Designing a minibinder against a bacterial RidA family protein

A threonine in one of the target's helices lies against two strands of the starting minibinder, with a proline beside it and an extended loop nearby. The target is a bacterial RidA family protein, and the binder has 85 residues. All structures and binding outcomes here are computed predictions, with no measurement behind them.

Target sequence: MSGIDWPVARLSADLGYPIPDYVPSPNRFLAARKAGNLVFVSSVTPRRSDGSEVSGKILVDVSVDAAKDAAKWCVANSLAALASVVDPTTVVGVVDMLVACNTAQEFGDHSEIADAASLHLEALFGAAGRHTRGAIGCASLVRNVCVVAKIVYEAM

Starting binder: DDDDDDDDEEELEEIKEELTEALSEELAEVGNPDVSVKVIQYRGLEIAVRIFLKAKGYLYIFRVTDKADAEKALEAIAEILEEAR

Predicted starting complex, target first:
């Protein structure tokens, strides 16, 4: 399987999880905000390391497999935004995730796309990565990206 | 009251203390302020050792449920910290 294949948390010195560089944006909203033990992270797009984004409607322009890879990039970019505000070693859990999919009206497998992101978080954080979730379809998303994710973490 | 729960919790707390002490000593020897290490007992069931190399952007997460896991984690972490010197 080609595409993004993030290393899962390992007991090996040879591998670590590469959190992408955080790219600040001149937006009127924060990358993340800690409120008590909760860290609310703004929704993120599937921006890759080279700056490209996975765009198009799922099943029309973007395959399900490509959308799953894009959802994993959203997790990575969410961690980048989180790390710009807190030390990511302080994360004790993932609380909630909303995955919004840019889909054709007939598409009904939003959970399948979101599962890729959920499994990525669980692989990274183990039991701490289990979370509540929404998976929805949207008529459009910013710059026509195929998926975005909004994640709330618990950090100490 | 519950023998099984008490024994498991005591073992995990002992492992957490040993990991915290060993890793604190190694981190002090590394002397790199861009390296963060946290030992967290997660929901009473396992220990998570998290290491963040801020300069490289690498996050390592080790899950430890018994002493054998702890030994493997310490060995791997020593290699990570050596590279961070």

Every substitution is in the binder. Each mutant is made from, and compared with, the baseline, meaning the best design so far.

1. Q: What follows from changing Tyr60 to Ala in strand 3 and Glu83 to Met in helix 2? A: Predicted binding is weaker, so the baseline stays. Tyr60 rests on target Leu15 and Gly16, while Glu83 has no lasting contact. The mutant cannot be placed reliably. Losing the ring is a plausible cause, though neither substitution is tested alone.

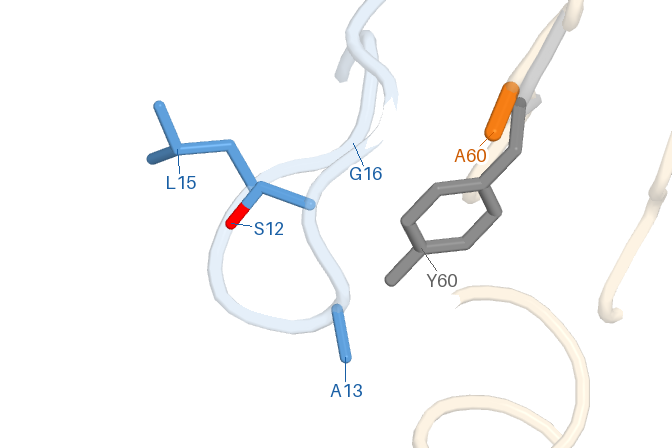
Tyr60 to Ala, overlaid on the baseline pose near target Leu15 and Gly16, with the old side chain gray, the new one orange and target residues blue. Here and below, any dashes link polar atoms that lie close in one sampled model; only those that persist from model to model count as bonds in the text.

2. Q: How do Gly57 to Met and Phe62 to Trp, both in strand 3, fare? A: They weaken predicted binding and are dropped. In the baseline, Gly57 makes a backbone hydrogen bond with target Ile19, and Phe62 has no regular partner. The mutant's position is too uncertain to show which larger side chain is responsible.

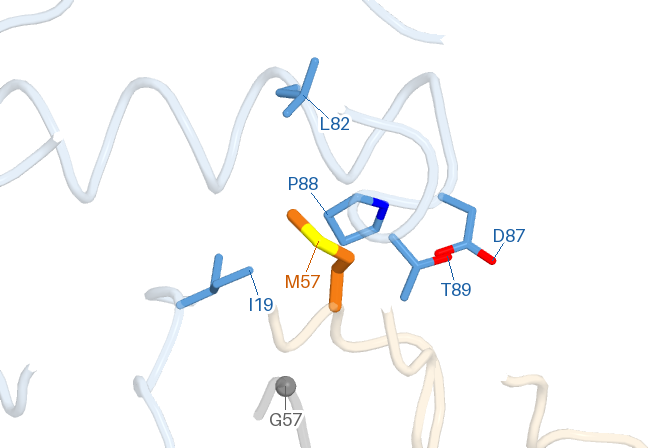
Gly57 to Met, overlaid on the baseline pose near target Ile19, Asp87 and Pro88.

3. Q: What happens in strand 1 with Lys38 to Arg and Tyr42 to Leu? A: Binding is predicted to be stronger, and this becomes the baseline. Lys38 only leans on target Thr89, whereas Arg38 hydrogen-bonds to it and also reaches Thr90. Leu42 gives up the tyrosine's contacts with target Ala127 and Ala128, and binder Arg63 eases away from target Gly126. Arginine's broad, hydrogen-donating tip may suit the threonines, but the substitutions share the credit.

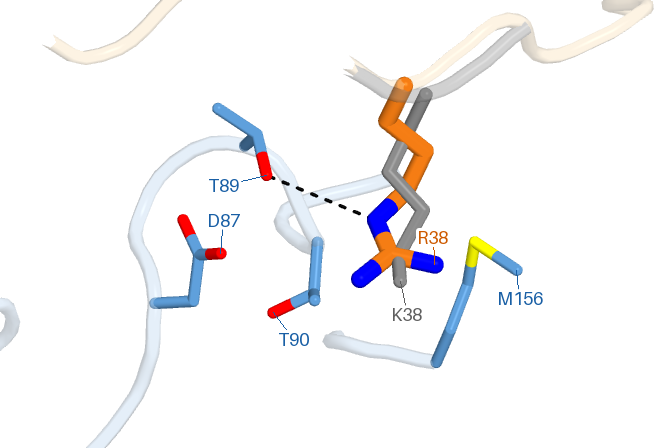
Lys38 to Arg, beside target Thr89 and Thr90.

4. Q: What about Tyr60 to Ser in strand 3 with Ala76 to Tyr in helix 2? A: Predicted binding is far weaker, leaving the baseline unchanged. Tyr60 covers target Leu15 and Gly16, and Ala76 touches target Ala13. No dependable arrangement emerges for the mutant. Serine, like alanine, probably cannot replace the ring, although added bulk at 76 could also interfere.

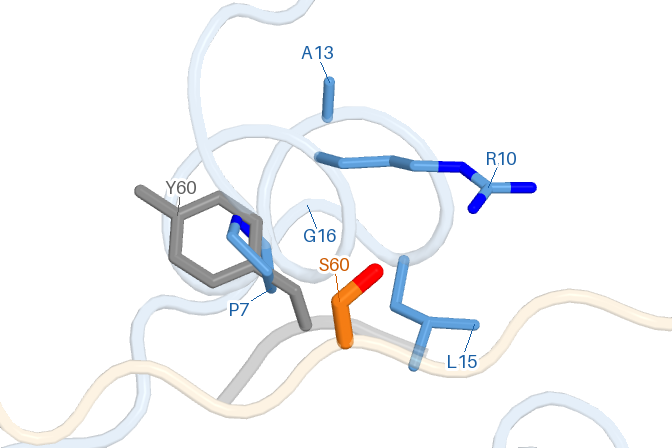
Tyr60 to Ser, near target Ala13, Leu15 and Gly16.

5. Q: What comes of Phe52 to Trp in strand 2, with Gly57 to Arg and Tyr58 to Val in strand 3? A: Stronger predicted binding makes this the new baseline. Trp52 keeps the phenylalanine's contacts with target Ile19 and Pro88. Arg57 retains the backbone pairing with Ile19, adds hydrogen bonds to the backbone of target Ile19 and Pro20, and forms a salt bridge with target Asp21. Position 58 trades target Pro18 for Gly16, and binder Leu59 gains Pro88. Charge pairing is an appealing explanation, but it is not isolated.

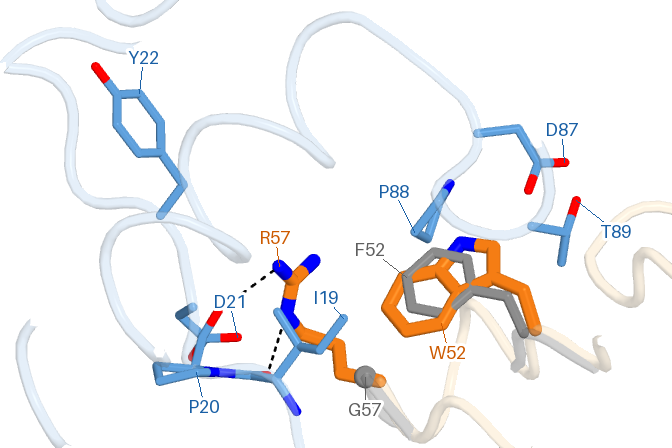
Gly57 to Arg and Phe52 to Trp, with target Ile19, Pro20, Asp21 and Pro88.

6. Q: Where do Leu59 to Tyr in strand 3 and Ile80 to Val in helix 2 lead? A: The model predicts much weaker binding, and neither is kept. Tyr59 preserves leucine's backbone bond to target Tyr17 and its contacts with Ile19 and Pro88, adding Thr89 and Leu124. Val80 newly touches target Ala13. These added contacts do not explain the loss; the ring may fit the space poorly.

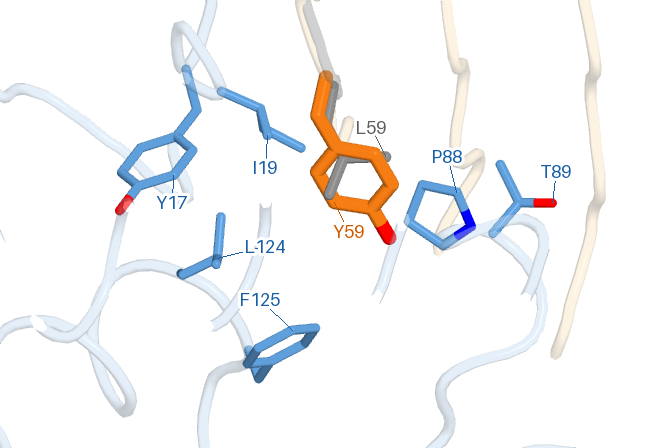
Leu59 to Tyr, among target Tyr17, Ile19, Pro88, Thr89 and Leu124.

7. Q: What is the effect of Arg38 to Lys in strand 1 with Val58 to Phe in strand 3? A: Predicted binding weakens, so the baseline holds. Lys38 keeps target Thr89 but loses Thr90. Phe58 spreads from target Gly16 onto Tyr17 and Pro18, while binder Leu59 loses target Pro88 and binder Ile61 loses target Phe125. The ring may shift strand 3, though the lysine could also contribute.

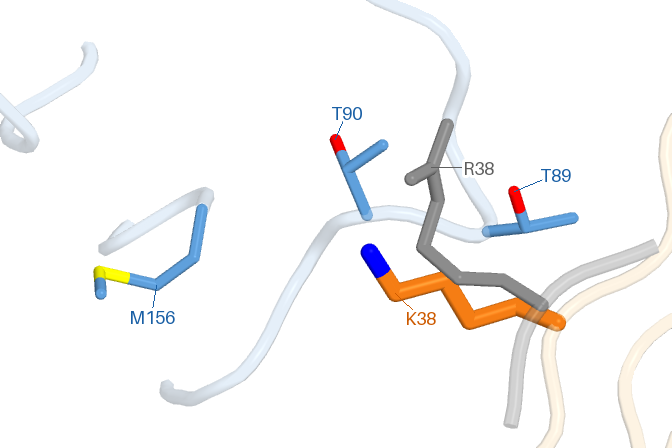
Arg38 to Lys, near target Thr89 and Thr90.

8. Q: How does Glu46 to Leu in strand 2 fare with Leu59 to Phe in strand 3? A: The pair is set aside, with far weaker predicted binding. Position 46 loses a faint touch on target Ala127. Phe59 keeps leucine's contacts and adds target Thr89 and Phe125. Both aromatic replacements at 59 accompany large losses, suggesting that leucine's shape matters more than extra contact.

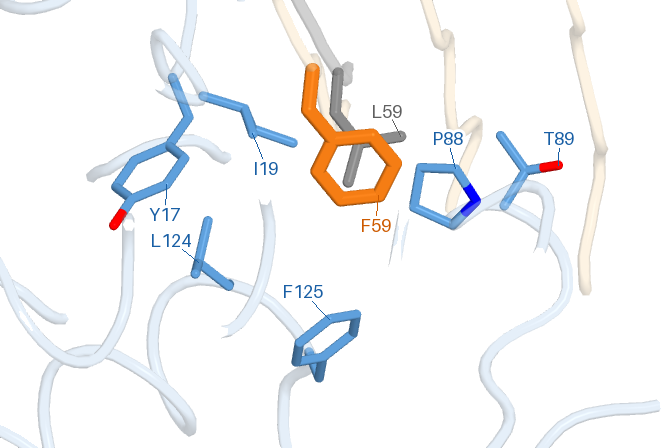
Leu59 to Phe, among target Ile19, Pro88, Thr89 and Phe125.

9. Q: What results from Arg38 to Gln in strand 1 and Glu79 to Val in helix 2? A: Predicted binding is about the same, and the baseline stays. Gln38 still meets target Thr89 and exchanges Thr90 for Met156. Neither residue at 79 engages the target. A positive charge at 38 therefore seems dispensable.

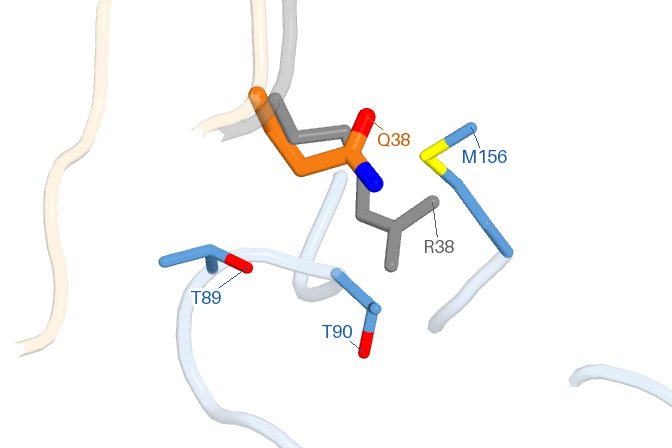
Arg38 to Gln, near target Thr89, Thr90 and Met156.

10. Q: What do Gln41 to Leu in strand 1 and Lys72 to Glu in helix 2 do? A: They leave predicted binding essentially unchanged and are not adopted. Neither position contacts the target consistently, before or after, which may be why even a charge reversal is tolerated.

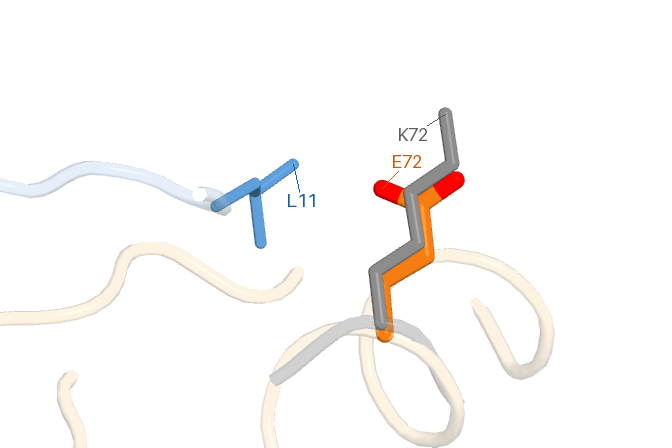
Lys72 to Glu, with target Leu11.

11. Q: What follows from Ile61 to Arg and Arg63 to Glu in strand 3, plus Glu79 to Asp in helix 2? A: Predicted binding holds level, and the baseline remains. Arg61 lies on target Leu124 and Phe125 as isoleucine does, perhaps through its hydrocarbon stem. Position 63 still grazes target Gly126 and now brushes Ala127. Position 79 stays uninvolved, and binder Leu59 gains target Leu124.

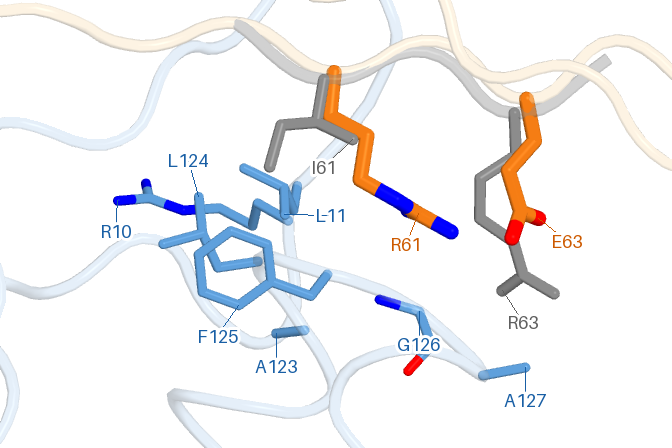
Ile61 to Arg and Arg63 to Glu, near target Leu124, Phe125, Gly126 and Ala127.

12. Q: What about Arg38 to Gln in strand 1, with Phe62 to Val and Arg63 to Leu in strand 3? A: Binding is predicted to be much weaker, so all are discarded. Gln38 keeps target Thr89 but not Thr90, and positions 62 and 63 lose light touches on target Ala13 and Gly126. Since Gln38 is tolerated in mutant 9, suspicion falls on strand 3. Such faint contacts hardly explain the drop; Phe62 might support the binder's own fold.

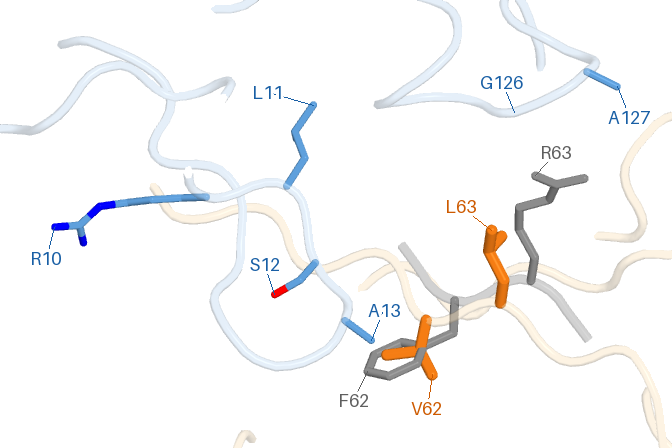
Arg63 to Leu and Phe62 to Val, near target Ala13, Gly126 and Ala127.

13. Q: How do Trp52 to Leu in strand 2, Phe62 to Gln in strand 3 and Asp69 to Tyr in helix 2 fare? A: Predicted binding is far weaker, and the baseline stands. Trp52 spans target Ile19 and Pro88, Phe62 skims target Ala13, and Asp69 has no stable partner. The mutant's placement is unresolved, so the cost of removing either ring cannot be separated from the change at 69.

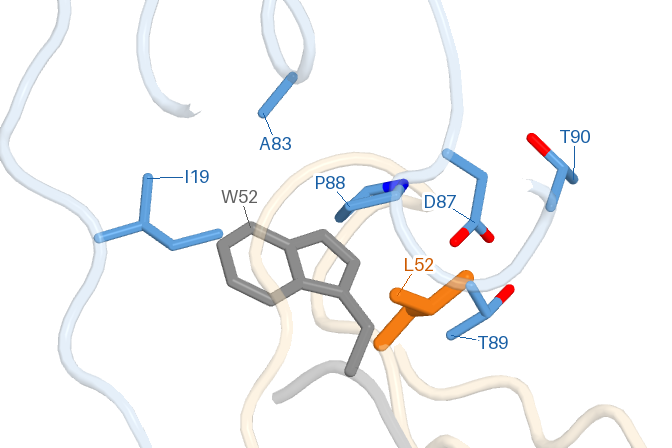
Trp52 to Leu, overlaid on the baseline pose near target Ile19 and Pro88.

14. Q: What happens in strand 3 with Arg57 to Leu and Phe62 to Tyr? A: Much weaker predicted binding rules the pair out, and no trustworthy complex is obtained. Leucine cannot reproduce arginine's salt bridge to target Asp21 or its side-chain hydrogen bonds. However, Phe62, which just brushes target Ala13, changes too, and every mutant replacing it has lost ground.

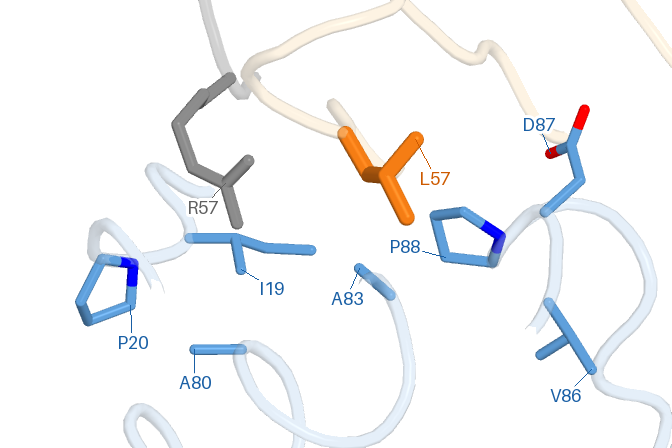
Arg57 to Leu, overlaid on the baseline pose near target Ile19 and Pro20.

15. Q: What comes of Ile40 to His in strand 1 and Arg50 to Phe in strand 2? A: Predicted binding is stronger, and the mutant becomes the baseline. Position 40 keeps target Val92, trades Met156 for Thr90, and now hydrogen-bonds to the backbone of Thr89 and Val91. Phe50 retains target Thr89 and Phe125 but lacks arginine's bond to Val91, so histidine may take over that polar role. Binder Leu42 and Arg43 gain target Val92, Arg43 with a backbone hydrogen bond, while binder Leu59 loses target Pro88.

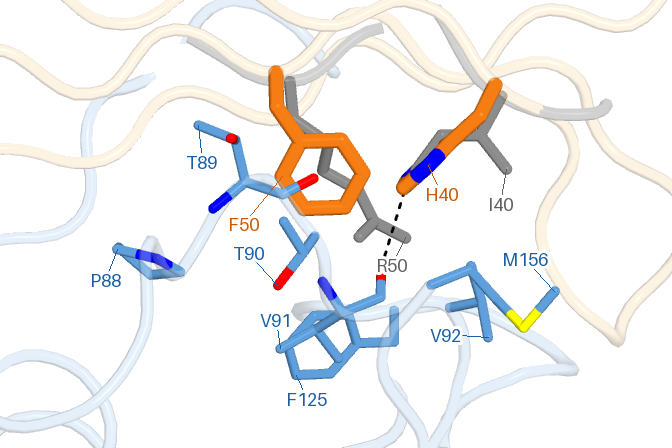
Arg50 to Phe and Ile40 to His, with target Thr89, Val91, Val92 and Phe125.

16. Q: What do Ile51 to Val in strand 2 and Asp69 to Glu in helix 2 change? A: Predicted binding barely moves, and the baseline is retained. Both substitutions are conservative and lack lasting target contacts, although binder Trp52 now also touches target Thr89.

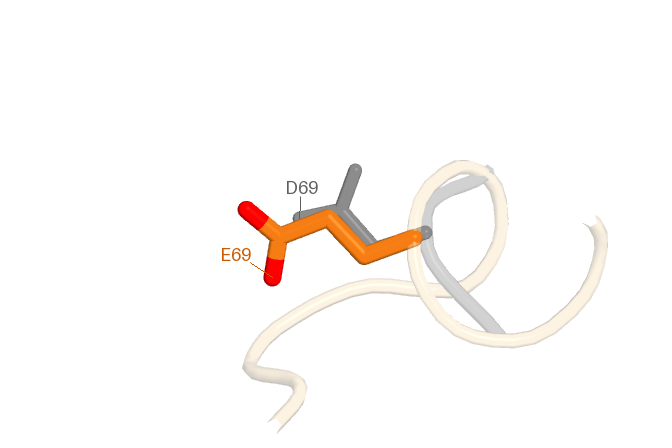
Asp69 to Glu, with no target residue close enough to draw.

The best design overall is mutant 15, which carries forward the substitutions of mutants 3 and 5. Its interface is modelled with confidence, and its predicted binding is far stronger than the starting binder's.

Final binder: DDDDDDDDEEELEEIKEELTEALSEELAEVGNPDVSVRVHQLRGLEIAVFIWLKAKRVLYIFRVTDKADAEKALEAIAEILEEAR

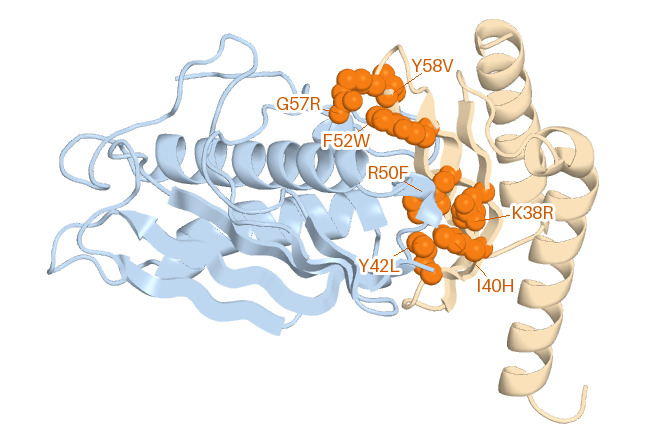
The whole final complex, with the target pale blue, the binder pale orange and side chains that differ from the start as orange spheres.

Along the target's loop, the predictions favor a strand whose backbone pairs with Tyr17 and Ile19. They favor binder Arg57 opposite target Asp21, a compact Leu59 against target Ile19, and an aromatic Tyr60 over target Leu15 and Gly16. Binder Trp52 bridges target Ile19 and Pro88, while position 61 needs enough hydrocarbon, apparently from isoleucine or arginine, to cover target Leu124 and Phe125.

Around target Thr89, the predictions favor a long polar side chain at binder position 38 (arginine or glutamine), His40 for backbone hydrogen bonds, and Phe50 against the threonine and target Phe125. In the final model, binder Ser36 also bonds to target Asp87, Arg43 pairs with target Val92 and Glu154, and Arg63 bonds to the backbone of target Ala123 and Leu124.

The predictions argue against rings at binder position 59, small residues at 60, methionine or leucine at 57, and replacing Phe62. Every mutant combines substitutions, so each of these preferences remains an inference.